Shaping a minibinder against a putative pre-16S rRNA nuclease

The target is a putative pre-16S rRNA nuclease from Bacteroidota, or possibly one domain of it. The site centres on a helix and a neighbouring loop, where hydrophobic side chains lie among polar and charged ones. The binder is a helical protein of 80 residues.

Target sequence: MGRILAIDYGRKRVGIAVTDPQQIIANRLTTIATHTIWEFLNKYFQNEKVDGVVVGYPMTLNNQPSEAVNYINPFLKKFEKKFPDIKLETFDERFTSKMAFQTMIDGGVKKQKRRDKAMVDAISATIILQNYLEYKRNKI

Starting binder: EELTFAEKMARVVLRFVRKYKIDISKIKRAYREAKRLFYKIWSEVMKSSEEPSEKTLEALFYLIDIRNVLLLVLHELERQ

The two are predicted to dock like this:
């Protein structure tokens, strides 16, 4: 069984989390500069067995994409071209739990200070992956 | 490979769960509570214009670790 990666794709930074090979738990992997993502993925897929990649997809309460998807969608299209054999999914956190969904929507307040914390990005990627695994487990 | 922190801790917790015949429902309840507390704290972080303290970030990572440990324990208990 291969690992699953979760990607919190940002304008400047990308948070990445990964499962164990049995896809039970989620741990942070790294936070990297967005422009280095393709080199990272190429190297990672050559060295580790990966069954799939899940990308966080932020939605508003009225089921409309947030502005963040304007730079996420091009990443998704390029990913499918570069890695057609790797399963790619988006994960809209509104489908995981009311608490997780409400938290993401309530966090729509503009950030007034620059946040330069790799830890926040790592937490976000890990949340995406933990919730994705919980969704898959409950569906089976 | 070396066992992760979560794997090491899950082995210890599982040994005690089996020794004392702790009901799996208590493990599930602990999992749900760790998840609830995580999102309560995370929601405050996401709503705030201030950067979270190092202690707040550390607490969030501890709760992630607790969820992982409990998932591994549940996985083994349900595997029977």
């Amino acid at each position: 069984m291969g690992r699953i990666l979760a990607i919190d794709y940002g304008r400047k930074r990308v948070g990445i989390a990964v499962t164990d090979p049995q896809q039970i738990i989620a741990n942070r992997l790294t936070t990297i500069a967005t422009h280095t993502i393709w080199e990272f993925l190429n190297k990672y897929f050559q060295n580790e067995k990966v069954d799939g990649v899940v990308v966080g997809y932020p939605m508003t309460l009225n089921n409309q994409p947030s502005e963040a998807v304007n730079y996420i969608n091009p990443f998704l299209k390029k990913f499918e071209k570069k890695f057609p054999d790797i399963k790619l999914e988006t994960f809209d956190e509104r489908f995981t739990s009311k608490m997780a969904f409400q938290t993401m929507i309530d966090g729509g307040v503009k950030k007034q200070k620059r946040r330069d914390k790799a830890m926040v990005d790592a937490i976000s990627a890990t949340i995406i992956l933990q919730n994705y695994l919980e969704y898959k487990r409950n569906k089976i | 490979e070396e066992l992760t922190f979560a794997e090491k801790m899950a082995r210890v917790v599982l040994r005690f769960v089996r020794k004392y015949k702790i009901d799996i429902s208590k493990i599930k309840r602990a999992y749900r509570e760790a998840k609830r507390l995580f999102y309560k704290i995370w929601s405050e972080v996401m709503k705030s214009s201030e950067e979270p303290s190092e202690k707040t970030l550390e607490a969030l990572f501890y709760l992630i670790d607790i969820r992982n440990v409990l998932l591994l324990v549940l996985h083994e208990l349900e595997r029977q």

Every structure and change in binding here is computed, not measured.

At the start, the binder's second helix lays F38, Y39 and W42 against the target helix around I123 and I127. Its third helix runs from the target's M119 to the loop carrying I24 and I25. Each mutant is made from the running best, initially this design, and all substitutions are in the binder.

What is the net effect on binding of E50A with E54Q?

Result: Essentially no predicted effect, so neither is kept. In the binder's loop, position 50 loses its backbone hydrogen bond to the target's R115. On the third helix, Q54 picks up packing against the target's M119, while binder E51 reaches target K113. The gains may offset the loss, or these contacts may matter little.

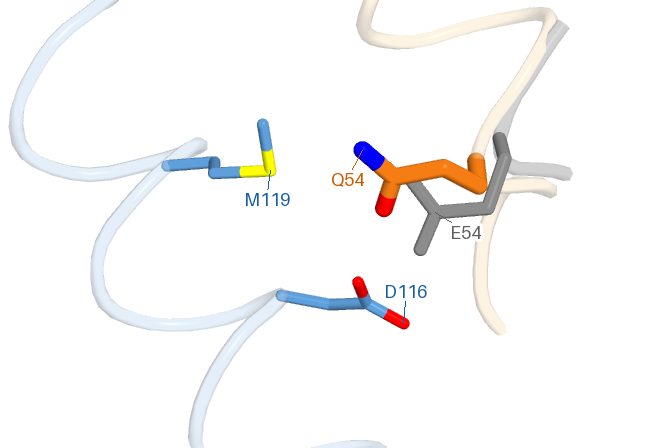
E54Q near target D116 and M119, with the old binder laid onto the new pose, the old side chain gray, the new one orange and target residues blue. The close-ups each come from a single predicted structure, whose polar contacts are dashed; some don't hold up in repeat predictions, and the text doesn't count them.

Is the mutant with W42M and E51D a better binder, a worse one, or equivalent?

Result: A worse binder, by prediction. W42 spans the target's V120, I123, S124 and I127, whereas methionine keeps only I127. The shorter D51 lets go of target K117, and the binder shifts, costing its F38 and Y39 some packing. A slender methionine probably cannot cover the surface that tryptophan's broad ring does.

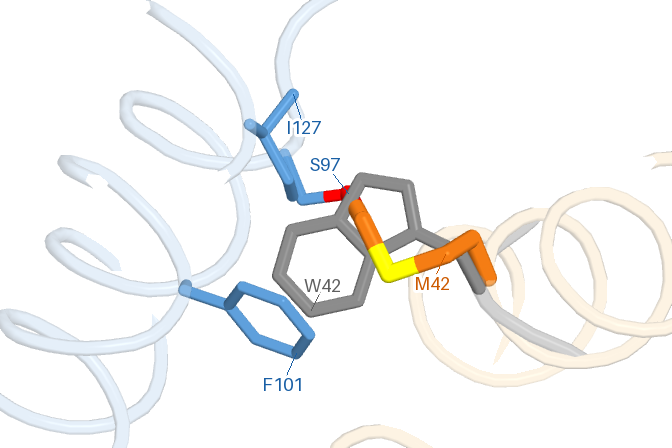
W42M near target S97, F101 and I127, with the old binder laid onto the new pose.

How does a mutant carrying E1K, E51Y and N68F bind compared with the running best?

Result: It is predicted to bind far more weakly. No reliable bound arrangement emerges, so there are no new contacts to read. The original N68, on the third helix, hydrogen bonds to the target's A26 backbone, N27 and Q130. Phenylalanine is bulkier and cannot make those bonds, a plausible cause, though the other substitutions may contribute.

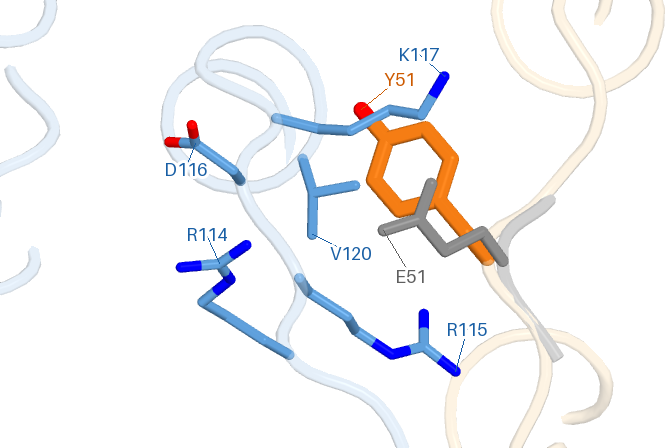
E51Y laid onto the earlier design's pose, near target R114, R115, D116 and K117.

What happens to binding with E1S, A10G and L74I?

Result: A predicted net gain, making this the running best. S1, at the binder's tip, only grazes the target's R3. Position 10 on the first helix stays out of contact, and position 74 on the third gives up a faint touch with target R137. These contacts explain little. The benefit may be indirect, since binder L71 now settles against the target's hydrophobic I24 and I25.

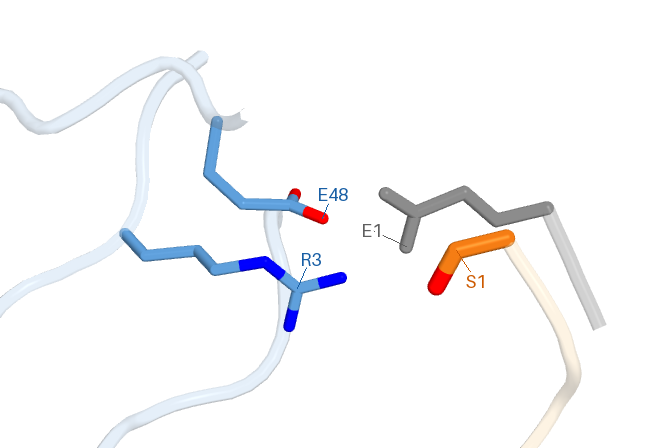
E1S near target R3 and E48, with the old binder laid onto the new pose.

Do E51D and L72R make the binder better, worse, or equivalent?

Result: Far worse, as modelled. L72, on the third helix, rests on the target's I24 and I25. Arginine instead forms a salt bridge with target D20 and a hydrogen bond to Q22, and binder L71 loses its packing too. D51 drops the loop's contact with target K113. The new polar bonds appear a poor trade for covering a hydrophobic patch.

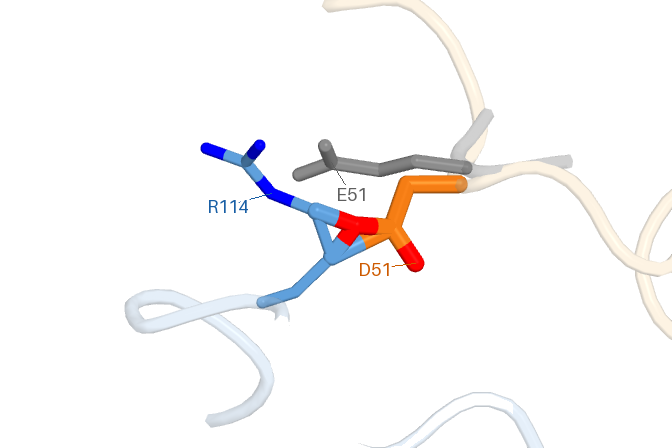
E51D near target R114, with the old binder laid onto the new pose.

How does binding with W42L, K47H and N68L compare with the running best?

Result: It is expected to be far weaker, with no dependable placement on the target. K47 has no lasting contact to lose, so suspicion falls on the other positions. Leucine offers less surface than W42 and lacks the amide with which N68 bonds to the target's A26 and N27.

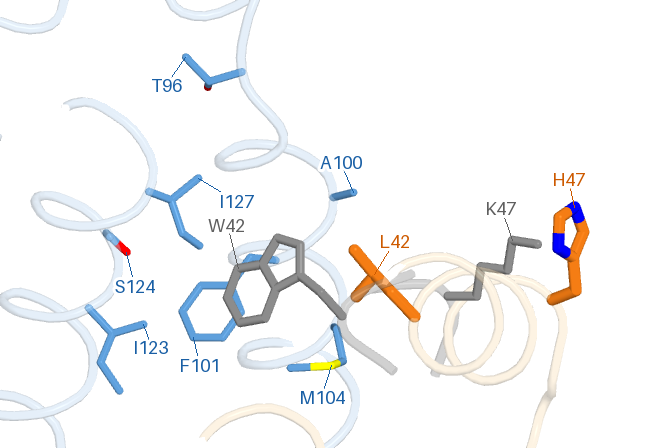
W42L and K47H with target residues including A100, M104, I123 and I127.

What is the net effect of K35Y, F38V and L72F?

Result: A large predicted loss. On the second helix, Y35 trades a salt bridge with the target's E134 for packing there and a hydrogen bond to N131. V38 hardly reaches target I127, where F38 covered both it and I123. F72 only skims target I24 and I25, suggesting that hydrophobic bulk needs the proper shape. Binder R67 also loses its salt bridge to E134.

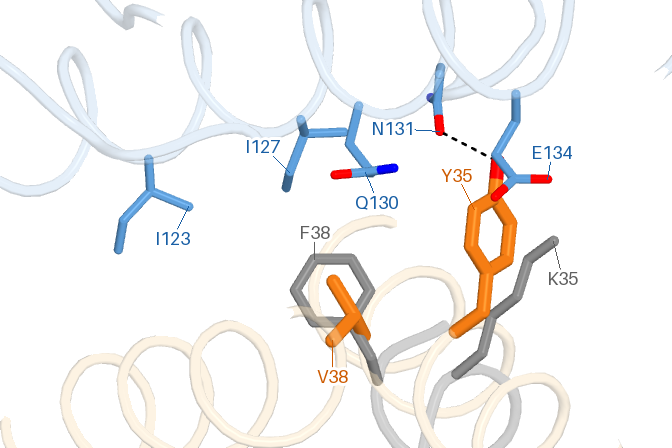
K35Y and F38V with target I123, I127, Q130, N131 and E134.

Is M46E with K55E better, worse, or equivalent?

Result: A worse binder in the prediction. M46, on the second helix, brushes the target's T103, while glutamate makes no lasting contact. Position 55 stays off the interface. The binder nevertheless shifts, and its L71 slips off target I24. The added negative charge might be responsible, but the local contacts do not say.

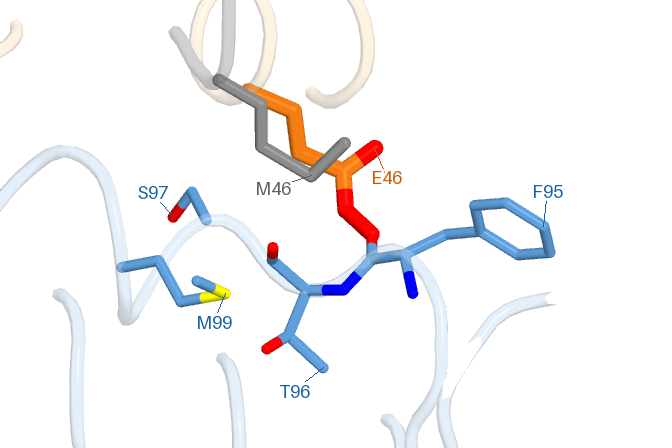
M46E with target F95, T96, S97 and M99.

How does the mutant with L3E and F61N bind relative to the running best?

Result: It is predicted to bind more tightly, and becomes the running best. Position 3 holds no target contact before or after. On the third helix, F61 lies against the target's R28, M119 and I123, whereas asparagine keeps only R28 and adds a hydrogen bond to it. The binder shifts, bringing W42 against target S124 and E54 into a salt bridge with target K117, although R67 and N68 lose their bonds to target E134 and N27, respectively. A small polar side chain may suit the arginine and let the binder seat better.

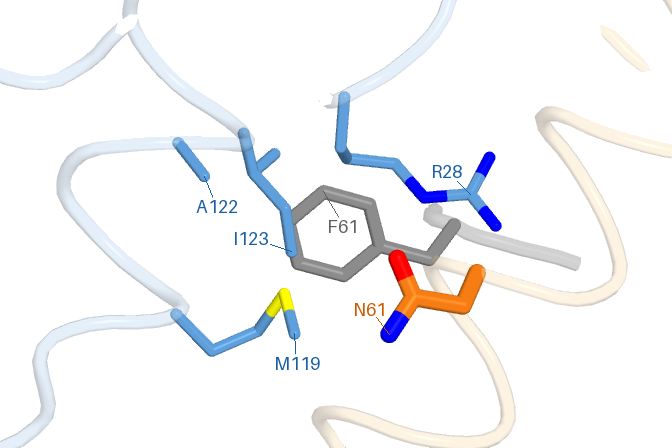
F61N with target R28, M119, A122 and I123.

What do G10A, L57I and R67I together do to binding?

Result: A computed net loss. A10 stays clear of the target, and I57, on the third helix, adds target I123 to its contact with M119. Further along, I67 cannot make arginine's hydrogen bond to target Q130. Binder Y31 and E54 also lose their bonds to target E134 and K117. The polar losses seem to outweigh the extra packing.

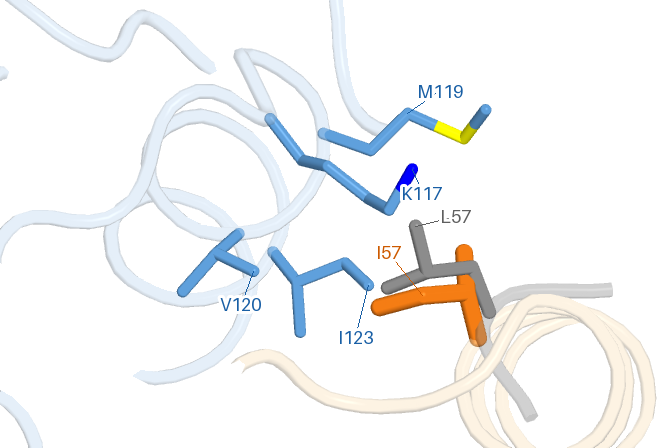
L57I with target K117, M119, V120 and I123.

Do S43V and L72V give a better, worse, or equivalent binder?

Result: A far worse one, by prediction. On the second helix, V43 finds packing that serine lacked, against the target's A100 and T103. But V72, a carbon shorter than leucine, scarcely reaches target I24 and I25. Loosening the hold on that patch is the likelier cause.

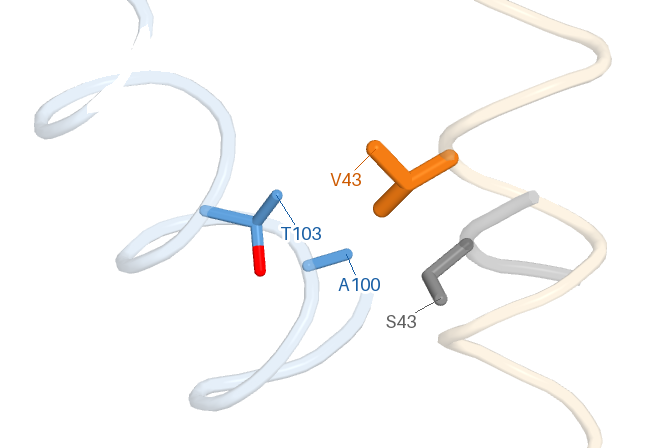
S43V with target A100 and T103.

How does the mutant with Y39Q, M46I and E51N compare with the running best?

Result: Its modelled binding is weaker. Q39 loses the tyrosine's packing against the target's S97 and I127, and position 46 remains marginal. E51 lies along target R115, D116 and K117 and bonds to the D116 backbone, while N51 merely brushes D116. The salt bridge from binder E54 goes too. Removing a like charge beside D116 apparently does not repay these losses.

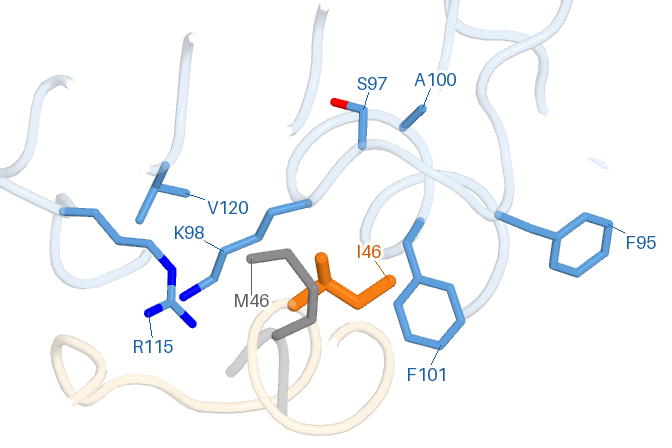
M46I with target residues including F95, S97, R115 and V120.

What is the net effect of S1Y with Y39L?

Result: A large loss in predicted binding. In the running best, S1 hydrogen bonds to the target's R3 and E48, whereas tyrosine only leans on R3. L39 leaves target I127 and just grazes S97 and F101. With glutamine and leucine both losing that packing, position 39 seems to need the reach of its ring.

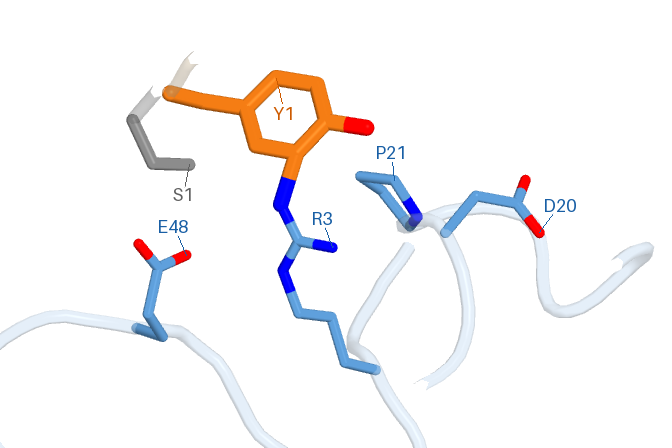
S1Y with target R3, D20, P21 and E48.

Is S43M with N61I better, worse, or equivalent?

Result: A worse binder, as computed. M43 gains only a glancing contact with the target's M99. I61 packs against target R28 and M119 but gives up the hydrogen bond to R28, which fits the idea that a polar partner suits this spot.

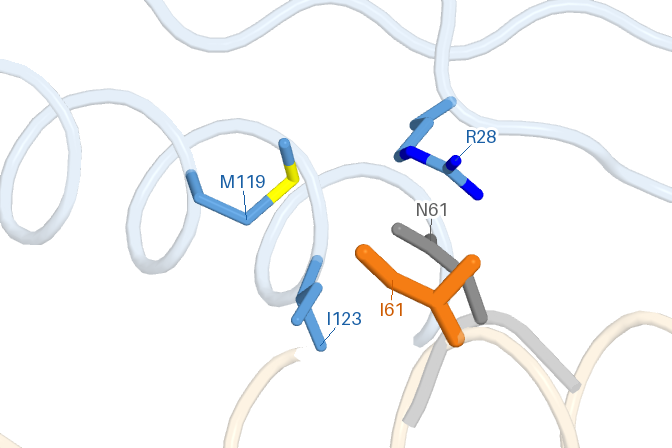
N61I with target R28, M119 and I123.

How does the mutant with Y31S and E54S bind compared with the running best?

Result: It is expected to bind more weakly. Y31, on the second helix, hydrogen bonds to the target's E134, and E54 pairs with target K117. Neither serine holds a contact, probably because it is too short. Other binder residues gain bonds to target Q130 and E134, but L71 loses its packing on target I25.

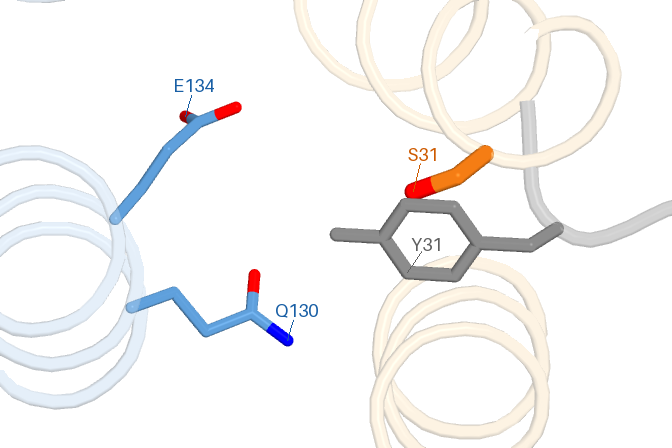
Y31S with target Q130 and E134.

What happens to binding with W42N, N68S and H75Y?

Result: A large predicted loss, with no trustworthy picture of the complex. In the running best, W42 covers the target helix, N68 bonds to the target's A26 backbone, and H75, on the third helix, rests on target I24. Shrinking the first two likely weakens separate anchors at once, while the part played by H75Y is unknown.

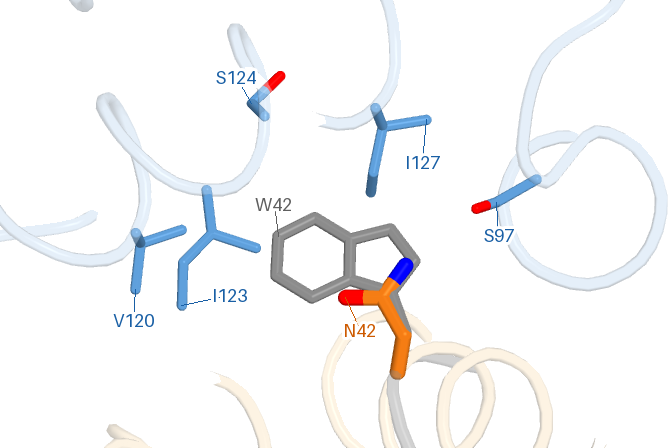
W42N laid onto the earlier design's pose, near target V120, I123, S124 and I127.

Do S1N, N61F and L72I leave the binder better, worse, or equivalent?

Result: Worse, in the prediction. N1 loses serine's hydrogen bonds to the target's R3 and E48. F61 regains target M119 and I123 but forfeits the bond to R28, and I72 keeps target I25 without I24. The binder shifts and its W42 leaves target S124. Any of the substitutions could contribute.

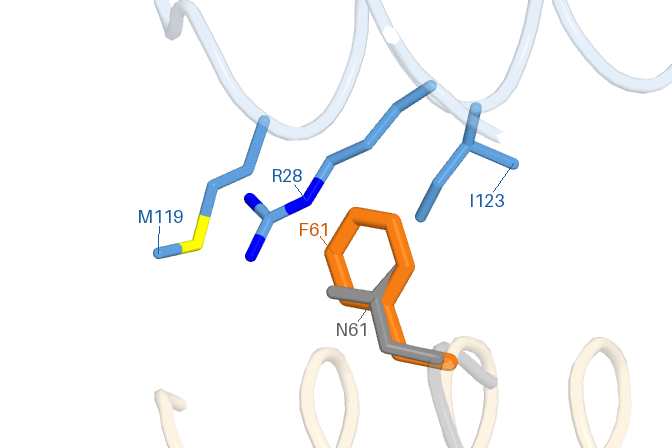
N61F with target R28, M119 and I123.

The best design overall carries E1S, L3E, A10G, F61N and L74I. It is predicted to bind far better than the starting design, and its interface is modelled with confidence.

Final binder: SEETFAEKMGRVVLRFVRKYKIDISKIKRAYREAKRLFYKIWSEVMKSSEEPSEKTLEALNYLIDIRNVLLLVIHELERQ

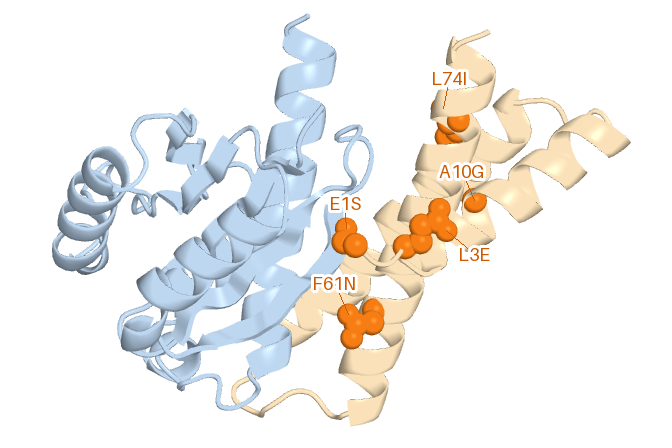
The whole final complex, with the target pale blue, the binder pale orange and side chains that differ from the start as orange spheres.

So what does this target want from a binder? Substitutions always came in groups, so preferences at single positions are inferences. The predictions favor covering two hydrophobic patches. The target helix around I123 and I127 takes the binder's aromatic F38, Y39 and W42, with L60 and I64 alongside. The target's I24 and I25 take binder L71 and L72. Leucine looks particularly well fitted at 72, where mutants with arginine, phenylalanine, valine and even isoleucine all fare worse.

Around these patches, the predictions favor polar side chains of matching length: asparagine at 68 for the target's A26 backbone, asparagine at 61 for its R28, and serine at 1 for its R3 and E48. Longer binder side chains reach other partners, with Y31 and K35 meeting target E134, R67 meeting target Q130, and E51 and E54 meeting the target loop around K117.

They argue against shrinking the second helix's aromatics, putting hydrophobic residues at 61 or 68, and shortening the polar side chains at the rim. New contacts elsewhere do not rescue predicted binding when either hydrophobic patch loses its cover.